The target is the C-terminal treble-clef zinc-finger domain-containing elongation factor G-binding protein from Actinomycetes.

Target sequence: MRALTEPDVRASFVNSDPEELRLIEMPHDFVLIDWDFHDFLAWRDPASSKRGCVVVELEGRLVGIVLRSTDPGRNRTGMCNICHTMQPGNQIALFSARRAGDAGRRGDSVGTYICADLSCHENVRLAHPLAPNEVRVAGQVDIRLDGTRRRMEGFANRVLDGLS

Starting minibinder sequence: MYLYRLRSGKVLTEEEMRAYLRIFSPDLEDVEEFIEDVIEIARELGYSPLFIEEGGEMLEVYEEAQ

This is the structural model for those sequences.
Amino acid sequence: MRALTEPDVRASFVNSDPEELRLIEMPHDFVLIDWDFHDFLAWRDPASSKRGCVVVELEGRLVGIVLRSTDPGRNRTGMCNICHTMQPGNQIALFSARRAGDAGRRGDSVGTYICADLSCHENVRLAHPLAPNEVRVAGQVDIRLDGTRRRMEGFANRVLDGLS
Amino acid sequence: MYLYRLRSGKVLTEEEMRAYLRIFSPDLEDVEEFIEDVIEIARELGYSPLFIEEGGEMLEVYEEAQ
């Protein structure tokens, strides 16, 4: 993806208010991000153990999403519904996002299991086990990265459906 | 008590949801932990409705009115 600035990120959020946005901290390594190896930005908020953030580009628009997870003590092993990896020592958490717009003002939220560290791009590249019916093919990491991008875009679109 | 609505419109109790997930979400290793995670989110956020994606299904989670 194109390199983002902190102002770009802060202006992108669709499901949060100005008070919450002031509390969100950028990733500790924000200035060191390798933008060419990411199709979206995702991180745990350094300021809060239960908050996460995603910034994804949809049709040339940045869509920032604030996430809330279960308590870190409830992280468990399993498959990430975004990147489809399951790794030894890697954990998933249930993340939820308030929908944008009027739906979110009514309390509507959407959620799914995601890598607890929100490091799907790294986890996909480190994954060795195949899913039960999956065959190892050339460019398999690129296929999984494309799937990761599409599923995060899908999640972002479900957050944006609250604008309808 | 929390109820679970499928895309079909069918409403499941927690016990019925457990049976459903054991059959239709085979990649979900621990159905009890899934239910506990969902309830934790629903209670802490105070949201209704809450929509959870699992096993290719969209689950609407809501508390039954007293």

All structures and effects on binding described here come from computation, not from measurement.

The first mutant changes the binder's tyrosine 47 to leucine, at a loop position that only grazes target Gly107. Binding is predicted to stay about the same, so the starting design remains the reference. Leu47 rests against target Ser109, apparently trading one modest contact for another.

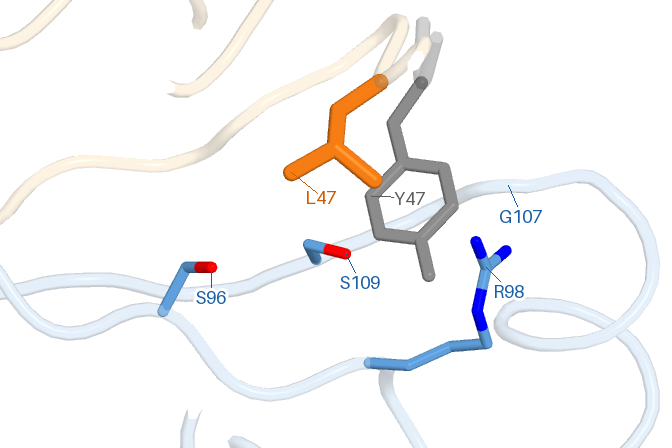
Tyrosine 47 to leucine, with the old side chain gray, the new one orange, and target Ser96, Arg98, Gly107 and Ser109 blue. Here and below, any dashes link polar atoms that lie close in one sampled model; the text goes by what most predictions agree on, which may be fewer bonds.

In the binder's third strand, proline 49 to lysine replaces a residue that touches target Asp108 and pairs its backbone with Ser109. This is predicted to strengthen binding greatly and becomes the reference. Lys49 keeps those contacts, it and binder Ser48 gain backbone hydrogen bonds to target Gly107, and binder Tyr47 engages target Ser96, although binder Glu53 loses backbone bonds. Lysine has the backbone NH that proline lacks, which probably extends the strand pairing.

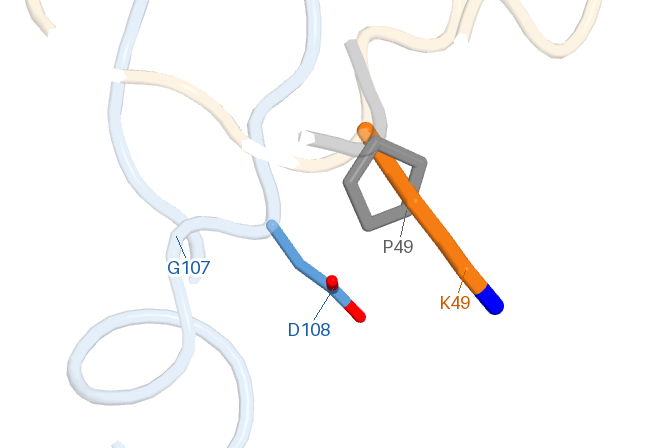
Proline 49 to lysine, beside target Gly107 and Asp108.

The next mutant combines serine 48 to lysine, in the loop contacting target Arg106 and Gly107, with phenylalanine 51 to glutamate, where the ring lies against target Arg99 and Val110. The pair is predicted to strengthen binding and is carried forward. Glu51 keeps the strand pairing and forms salt bridges with target Arg99 and Arg158, while binder Lys49 gains one with target Asp108. Better charge matching is a likely reason, though neither change is tested alone.

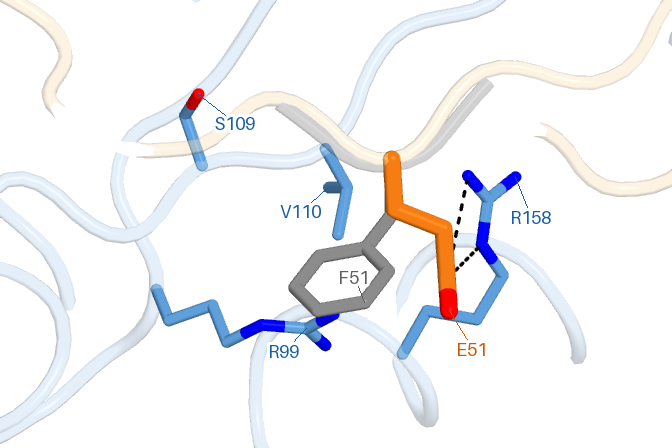
Phenylalanine 51 to glutamate, with target Arg99, Val110 and Arg158.

Isoleucine 52 to phenylalanine enlarges a strand residue that sits against target Leu94 and Gly111. It is predicted to weaken binding and is dropped. Phe52 touches Gly111 but no longer Leu94, suggesting that the ring fits less well than the branched side chain.

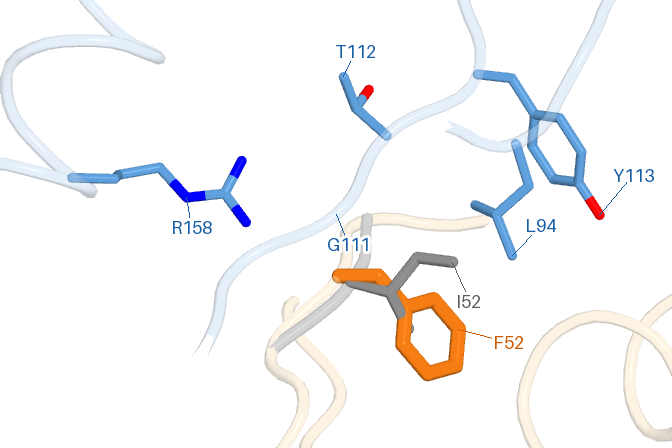
Isoleucine 52 to phenylalanine, near target Leu94, Gly111 and Tyr113.

Isoleucine 52 to asparagine puts an amide at the same contact with target Leu94 and Gly111. This change is predicted to weaken binding sharply. No reliable bound arrangement emerges, but a polar group plausibly suits this nonpolar spot poorly.

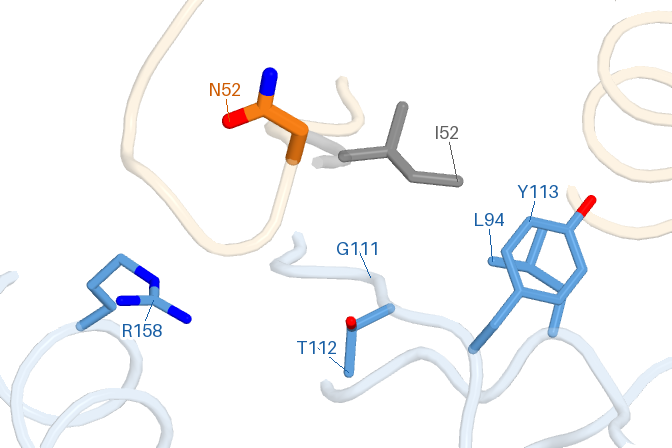
Isoleucine 52 to asparagine, near target Leu94, Gly111 and Tyr113.

Another mutant carries tyrosine 4 to phenylalanine, glutamate 40 to tyrosine and glutamate 44 to arginine. Tyr4 has no stable target contact, while Glu40 and Glu44, in the binder's second helix, form salt bridges with target Arg74 and Lys50, respectively. Predicted binding is essentially unchanged, and the reference stands. Tyr40 hydrogen-bonds to target Asp71, perhaps offsetting the lost bridges, and Arg44 lies near the like-charged Lys50.

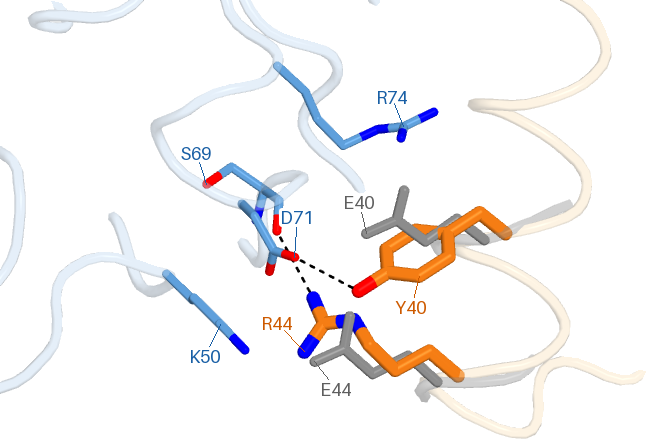
Glutamate 40 to tyrosine and glutamate 44 to arginine, with target Lys50, Asp71 and Arg74.

Glutamate 36 to aspartate, tyrosine 47 to glutamine and lysine 49 to tyrosine come together. In the reference, Glu36 bridges to target Arg74, Tyr47 lies across target Ser96, Arg98 and Ser109, and Lys49 bridges to target Asp108. The combination is predicted to weaken binding greatly. The shorter Asp36 hardly reaches Arg74, Gln47 loses packing against Ser96 and Arg98, and Tyr49 keeps the strand pairing without the salt bridge. Any of these losses could contribute.

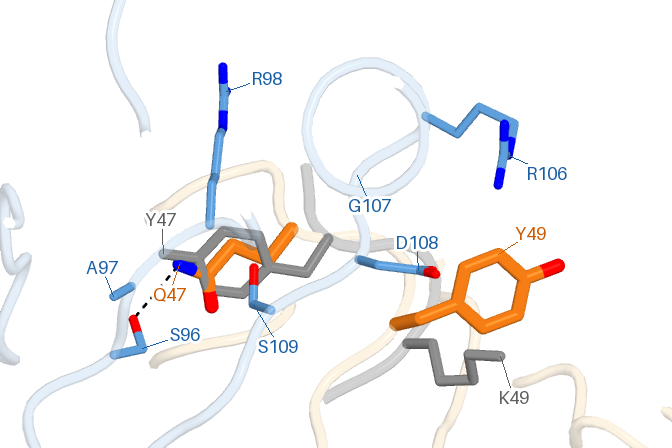
Tyrosine 47 to glutamine and lysine 49 to tyrosine, with target Ser96, Arg98, Asp108 and Ser109.

Serine 8 to aspartate, in a loop without lasting target contact, accompanies glutamate 33 to aspartate and glutamate 44 to arginine. Glu33 makes a backbone hydrogen bond with target Arg74, and Glu44 pairs with target Lys50. This mutant is predicted to strengthen binding and becomes the reference. Asp33 keeps its bond and adds packing against target Arg76. Arg44 lies along Lys50 despite their like charges and hydrogen-bonds to the backbone of target Ser69. Credit is uncertain, especially as Arg44 also appears in the earlier neutral mutant.

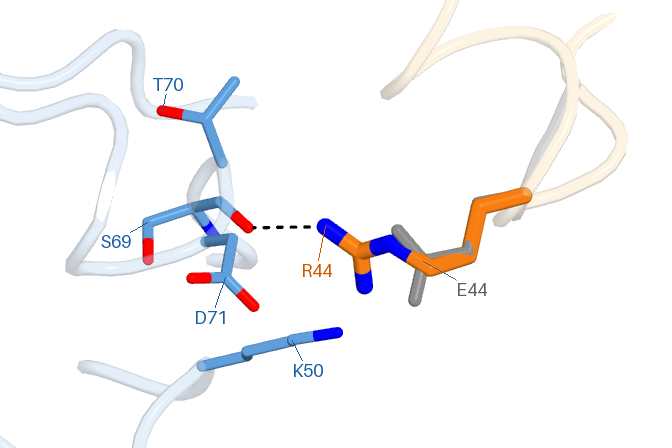
Glutamate 44 to arginine, beside target Lys50 and Ser69.

Lysine 49 to isoleucine, glutamate 51 to phenylalanine and methionine 58 to alanine alter the binder's strands. Lys49 bridges to target Asp108 and Glu51 to target Arg99 and Arg158, while Met58 leans on Arg158. Together the changes are predicted to weaken binding severely, and the complex cannot be modelled with confidence. Removing both charge pairing and methionine packing is a plausible cause.

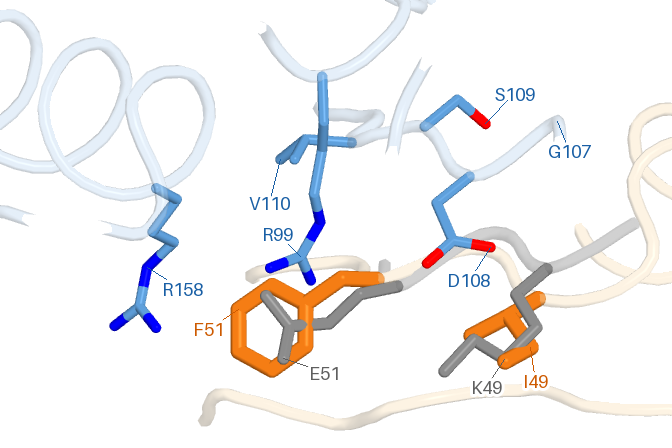
Glutamate 51 to phenylalanine and lysine 49 to isoleucine, with target Arg99, Asp108 and Arg158.

The next changes are isoleucine 41 to histidine, arginine 44 to histidine and glutamate 53 to threonine. From the helix, Ile41 touches target Ser69, Thr70 and Leu94, and Arg44 meets target Lys50 and Ser69. In the strand, Glu53 bridges to target Arg158. The set is predicted to weaken binding. His41 adds contacts with target Phe95 and Ser96, but His44 disengages and Thr53 offers Arg158 only a hydrogen bond, losses that seem to outweigh the gain.

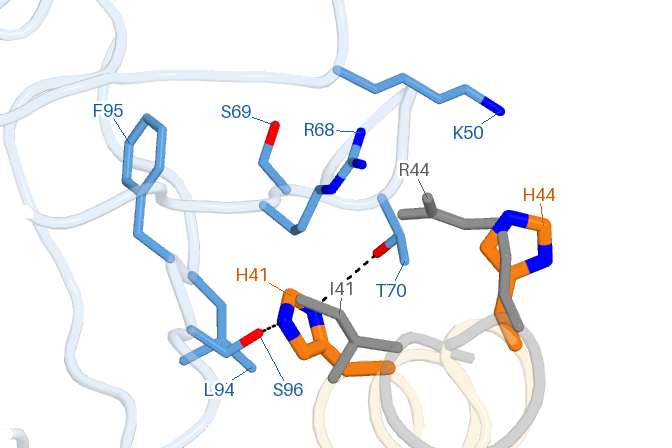
Isoleucine 41 to histidine and arginine 44 to histidine, with target Lys50, Ser69, Leu94 and Ser96.

Arginine 44 to tyrosine again replaces the contact with target Lys50 and Ser69, now alongside glutamate 54 to glutamine, at a strand residue that bonds to target Asn81 and touches Tyr113. The mutant is predicted to weaken binding. Tyr44 only brushes Lys50, Gln54 retains just Tyr113, and binder Glu53 loses its bridge to target Arg158. The lost polar contacts may be responsible.

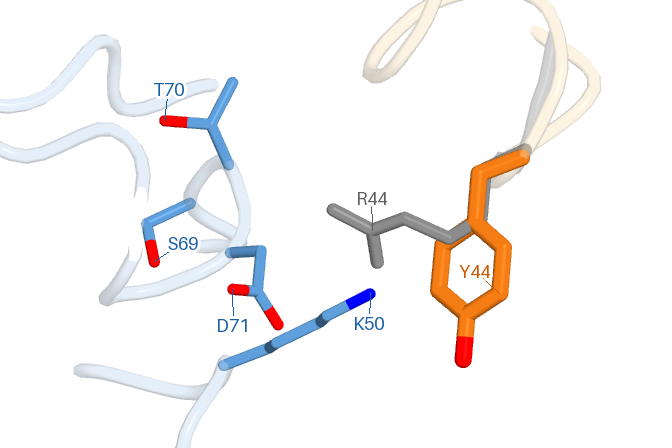
Arginine 44 to tyrosine, beside target Lys50 and Ser69.

One mutant joins glutamate 36 to tryptophan, tyrosine 47 to histidine and glutamate 54 to valine. On the target, Glu36 contacts Arg74, Tyr47 covers Ser96, Arg98 and Ser109, and Glu54 meets Asn81 and Tyr113. These changes are predicted to weaken binding. Trp36 touches Arg74 without a salt bridge, His47 misses Arg98, and Val54 loses the Asn81 bond. The remaining packing apparently does not compensate.

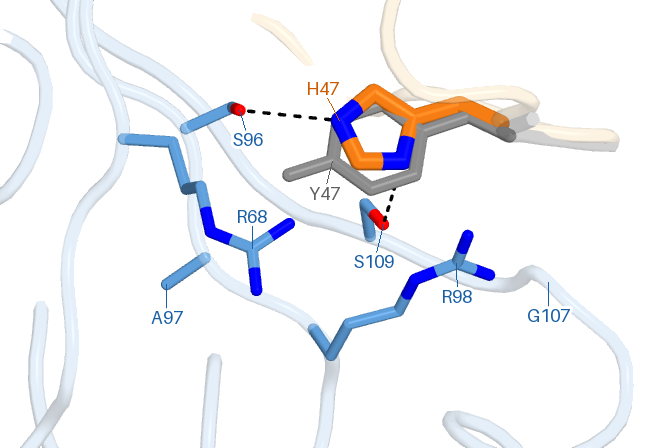
Tyrosine 47 to histidine, with target Ser96, Arg98 and Ser109.

Leucine 45 to phenylalanine is paired with isoleucine 52 to methionine. Helical Leu45 rests on target Arg68, while Ile52 in this reference only skims target Gly111 and Arg158. The pair is predicted to weaken binding. Phe45 adds target Ser69, and Met52 reaches target Leu94, Gly111 and Tyr113. However, binder Asp37 and Ile41 lose some packing, so the new side chains may unseat the helix.

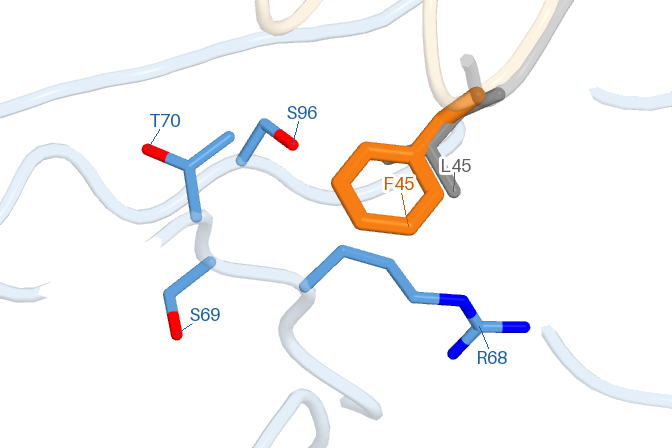
Leucine 45 to phenylalanine, near target Arg68 and Ser69.

Glutamate 36 to aspartate shortens the partner of target Arg74, while isoleucine 52 to threonine alters the light contact with target Gly111 and Arg158. This is predicted to weaken binding greatly, leaving no dependable model of the complex. Shorter reach at position 36 and polarity at 52 could both matter, the latter echoing the asparagine mutant.

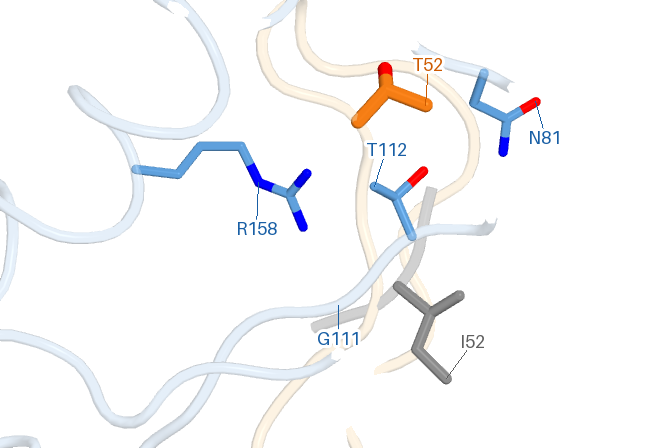
Isoleucine 52 to threonine, laid onto the reference pose near target Gly111, Thr112 and Arg158.

Tyrosine 47 to threonine removes the ring lying over target Ser96, Arg98 and Ser109, and methionine 58 to tryptophan enlarges the residue against target Arg158. The mutant is predicted to weaken binding substantially. Thr47 holds only Ser109, whereas Trp58 touches target Val110 as well as Arg158. Losing the tyrosine's contacts is a plausible cause, though the tryptophan may contribute.

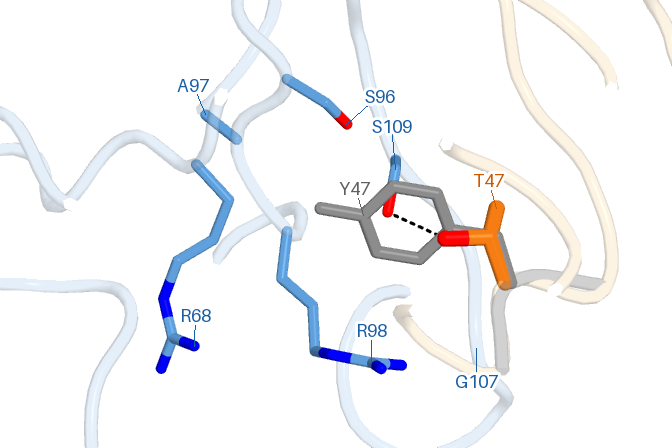
Tyrosine 47 to threonine, with target Ser96, Arg98 and Ser109.

Methionine 58 to glutamate places an acid where the binder's fourth strand packs against target Arg158. On its own, this is predicted to weaken binding sharply. Glu58 makes no persistent target contact, and binder Glu51 loses its backbone bond with Arg158. With binder Glu51 and Glu53 already pairing with that arginine, packing is probably worth more than another negative charge.

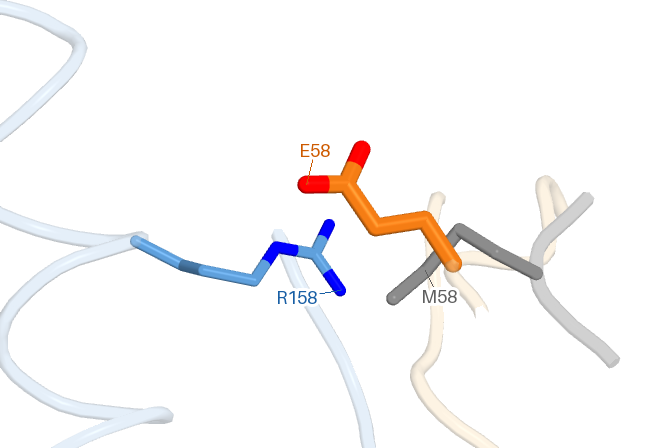
Methionine 58 to glutamate, beside target Arg158.

Glutamate 36 to glutamine, leucine 50 to glutamate and glutamate 53 to tyrosine redistribute charge. Glu36 and Glu53 bridge to target Arg74 and Arg158, respectively, and Leu50 lies against target Ser109 and Val110. The combination is predicted to weaken binding severely, and the binder cannot be placed reliably. Lost salt bridges and a charge at a packing position are possible reasons that cannot be separated.

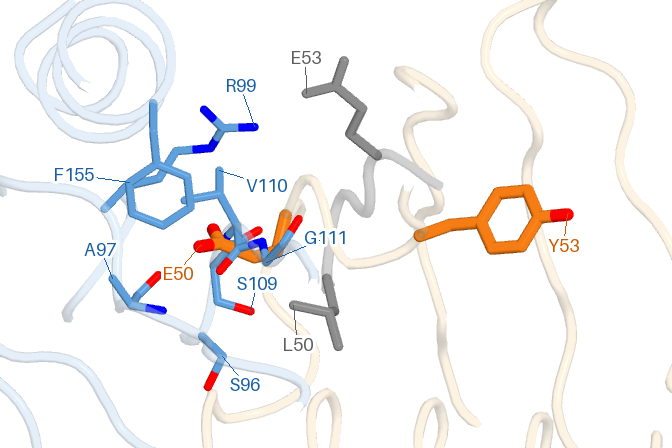
Glutamate 53 to tyrosine and leucine 50 to glutamate, laid onto the reference pose near target Ser109, Val110 and Gly111.

The best design carries serine 8 to aspartate, glutamate 33 to aspartate, glutamate 44 to arginine, serine 48 to lysine, proline 49 to lysine and phenylalanine 51 to glutamate. Together these are predicted to strengthen binding greatly over the start, with a confidently modelled interface.

Final sequence: MYLYRLRDGKVLTEEEMRAYLRIFSPDLEDVEDFIEDVIEIARRLGYKKLEIEEGGEMLEVYEEAQ

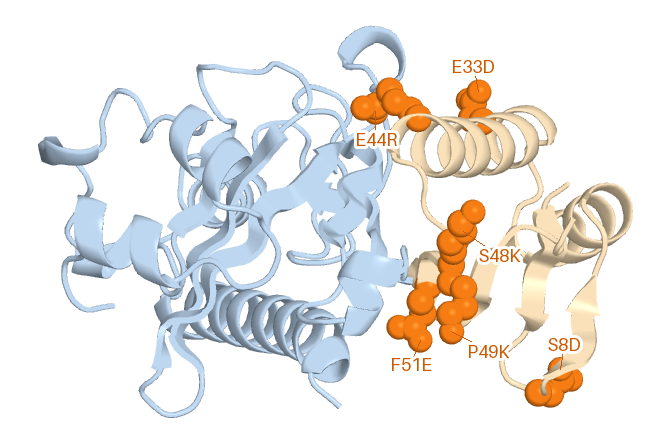
The final complex, with the target pale blue, the binder pale orange and side chains that differ from the start as orange spheres.

Against this target, the predictions favor a binder whose residues 48 to 53 pair backbones with target Gly107, Ser109 and Gly111. Lysine is preferred to proline at binder position 49, the only gain traced to a single change. Matching charges line the strand: binder Lys49 faces target Asp108, and binder Glu51 and Glu53 face the patch formed by target Arg99 and Arg158. Around them, the favored binder keeps tyrosine at 47, leucine at 50, isoleucine at 52, methionine at 58 and a glutamate at 54 for target Asn81. Its helix offers acids at 36 and 37 to the region of target Arg74 and Arg76, nonpolar side chains at 34, 41 and 45 to target Tyr113, Leu94 and Arg68, and arginine at 44 to the backbone of target Ser69.

The clearest things to avoid, according to the predictions, are phenylalanine or asparagine at binder position 52 and glutamate at 58. Removing the salt bridges at 36, 49, 51 or 53, or replacing Tyr47 once it engages target Ser96, generally looks unfavorable too, although that evidence comes from combined changes.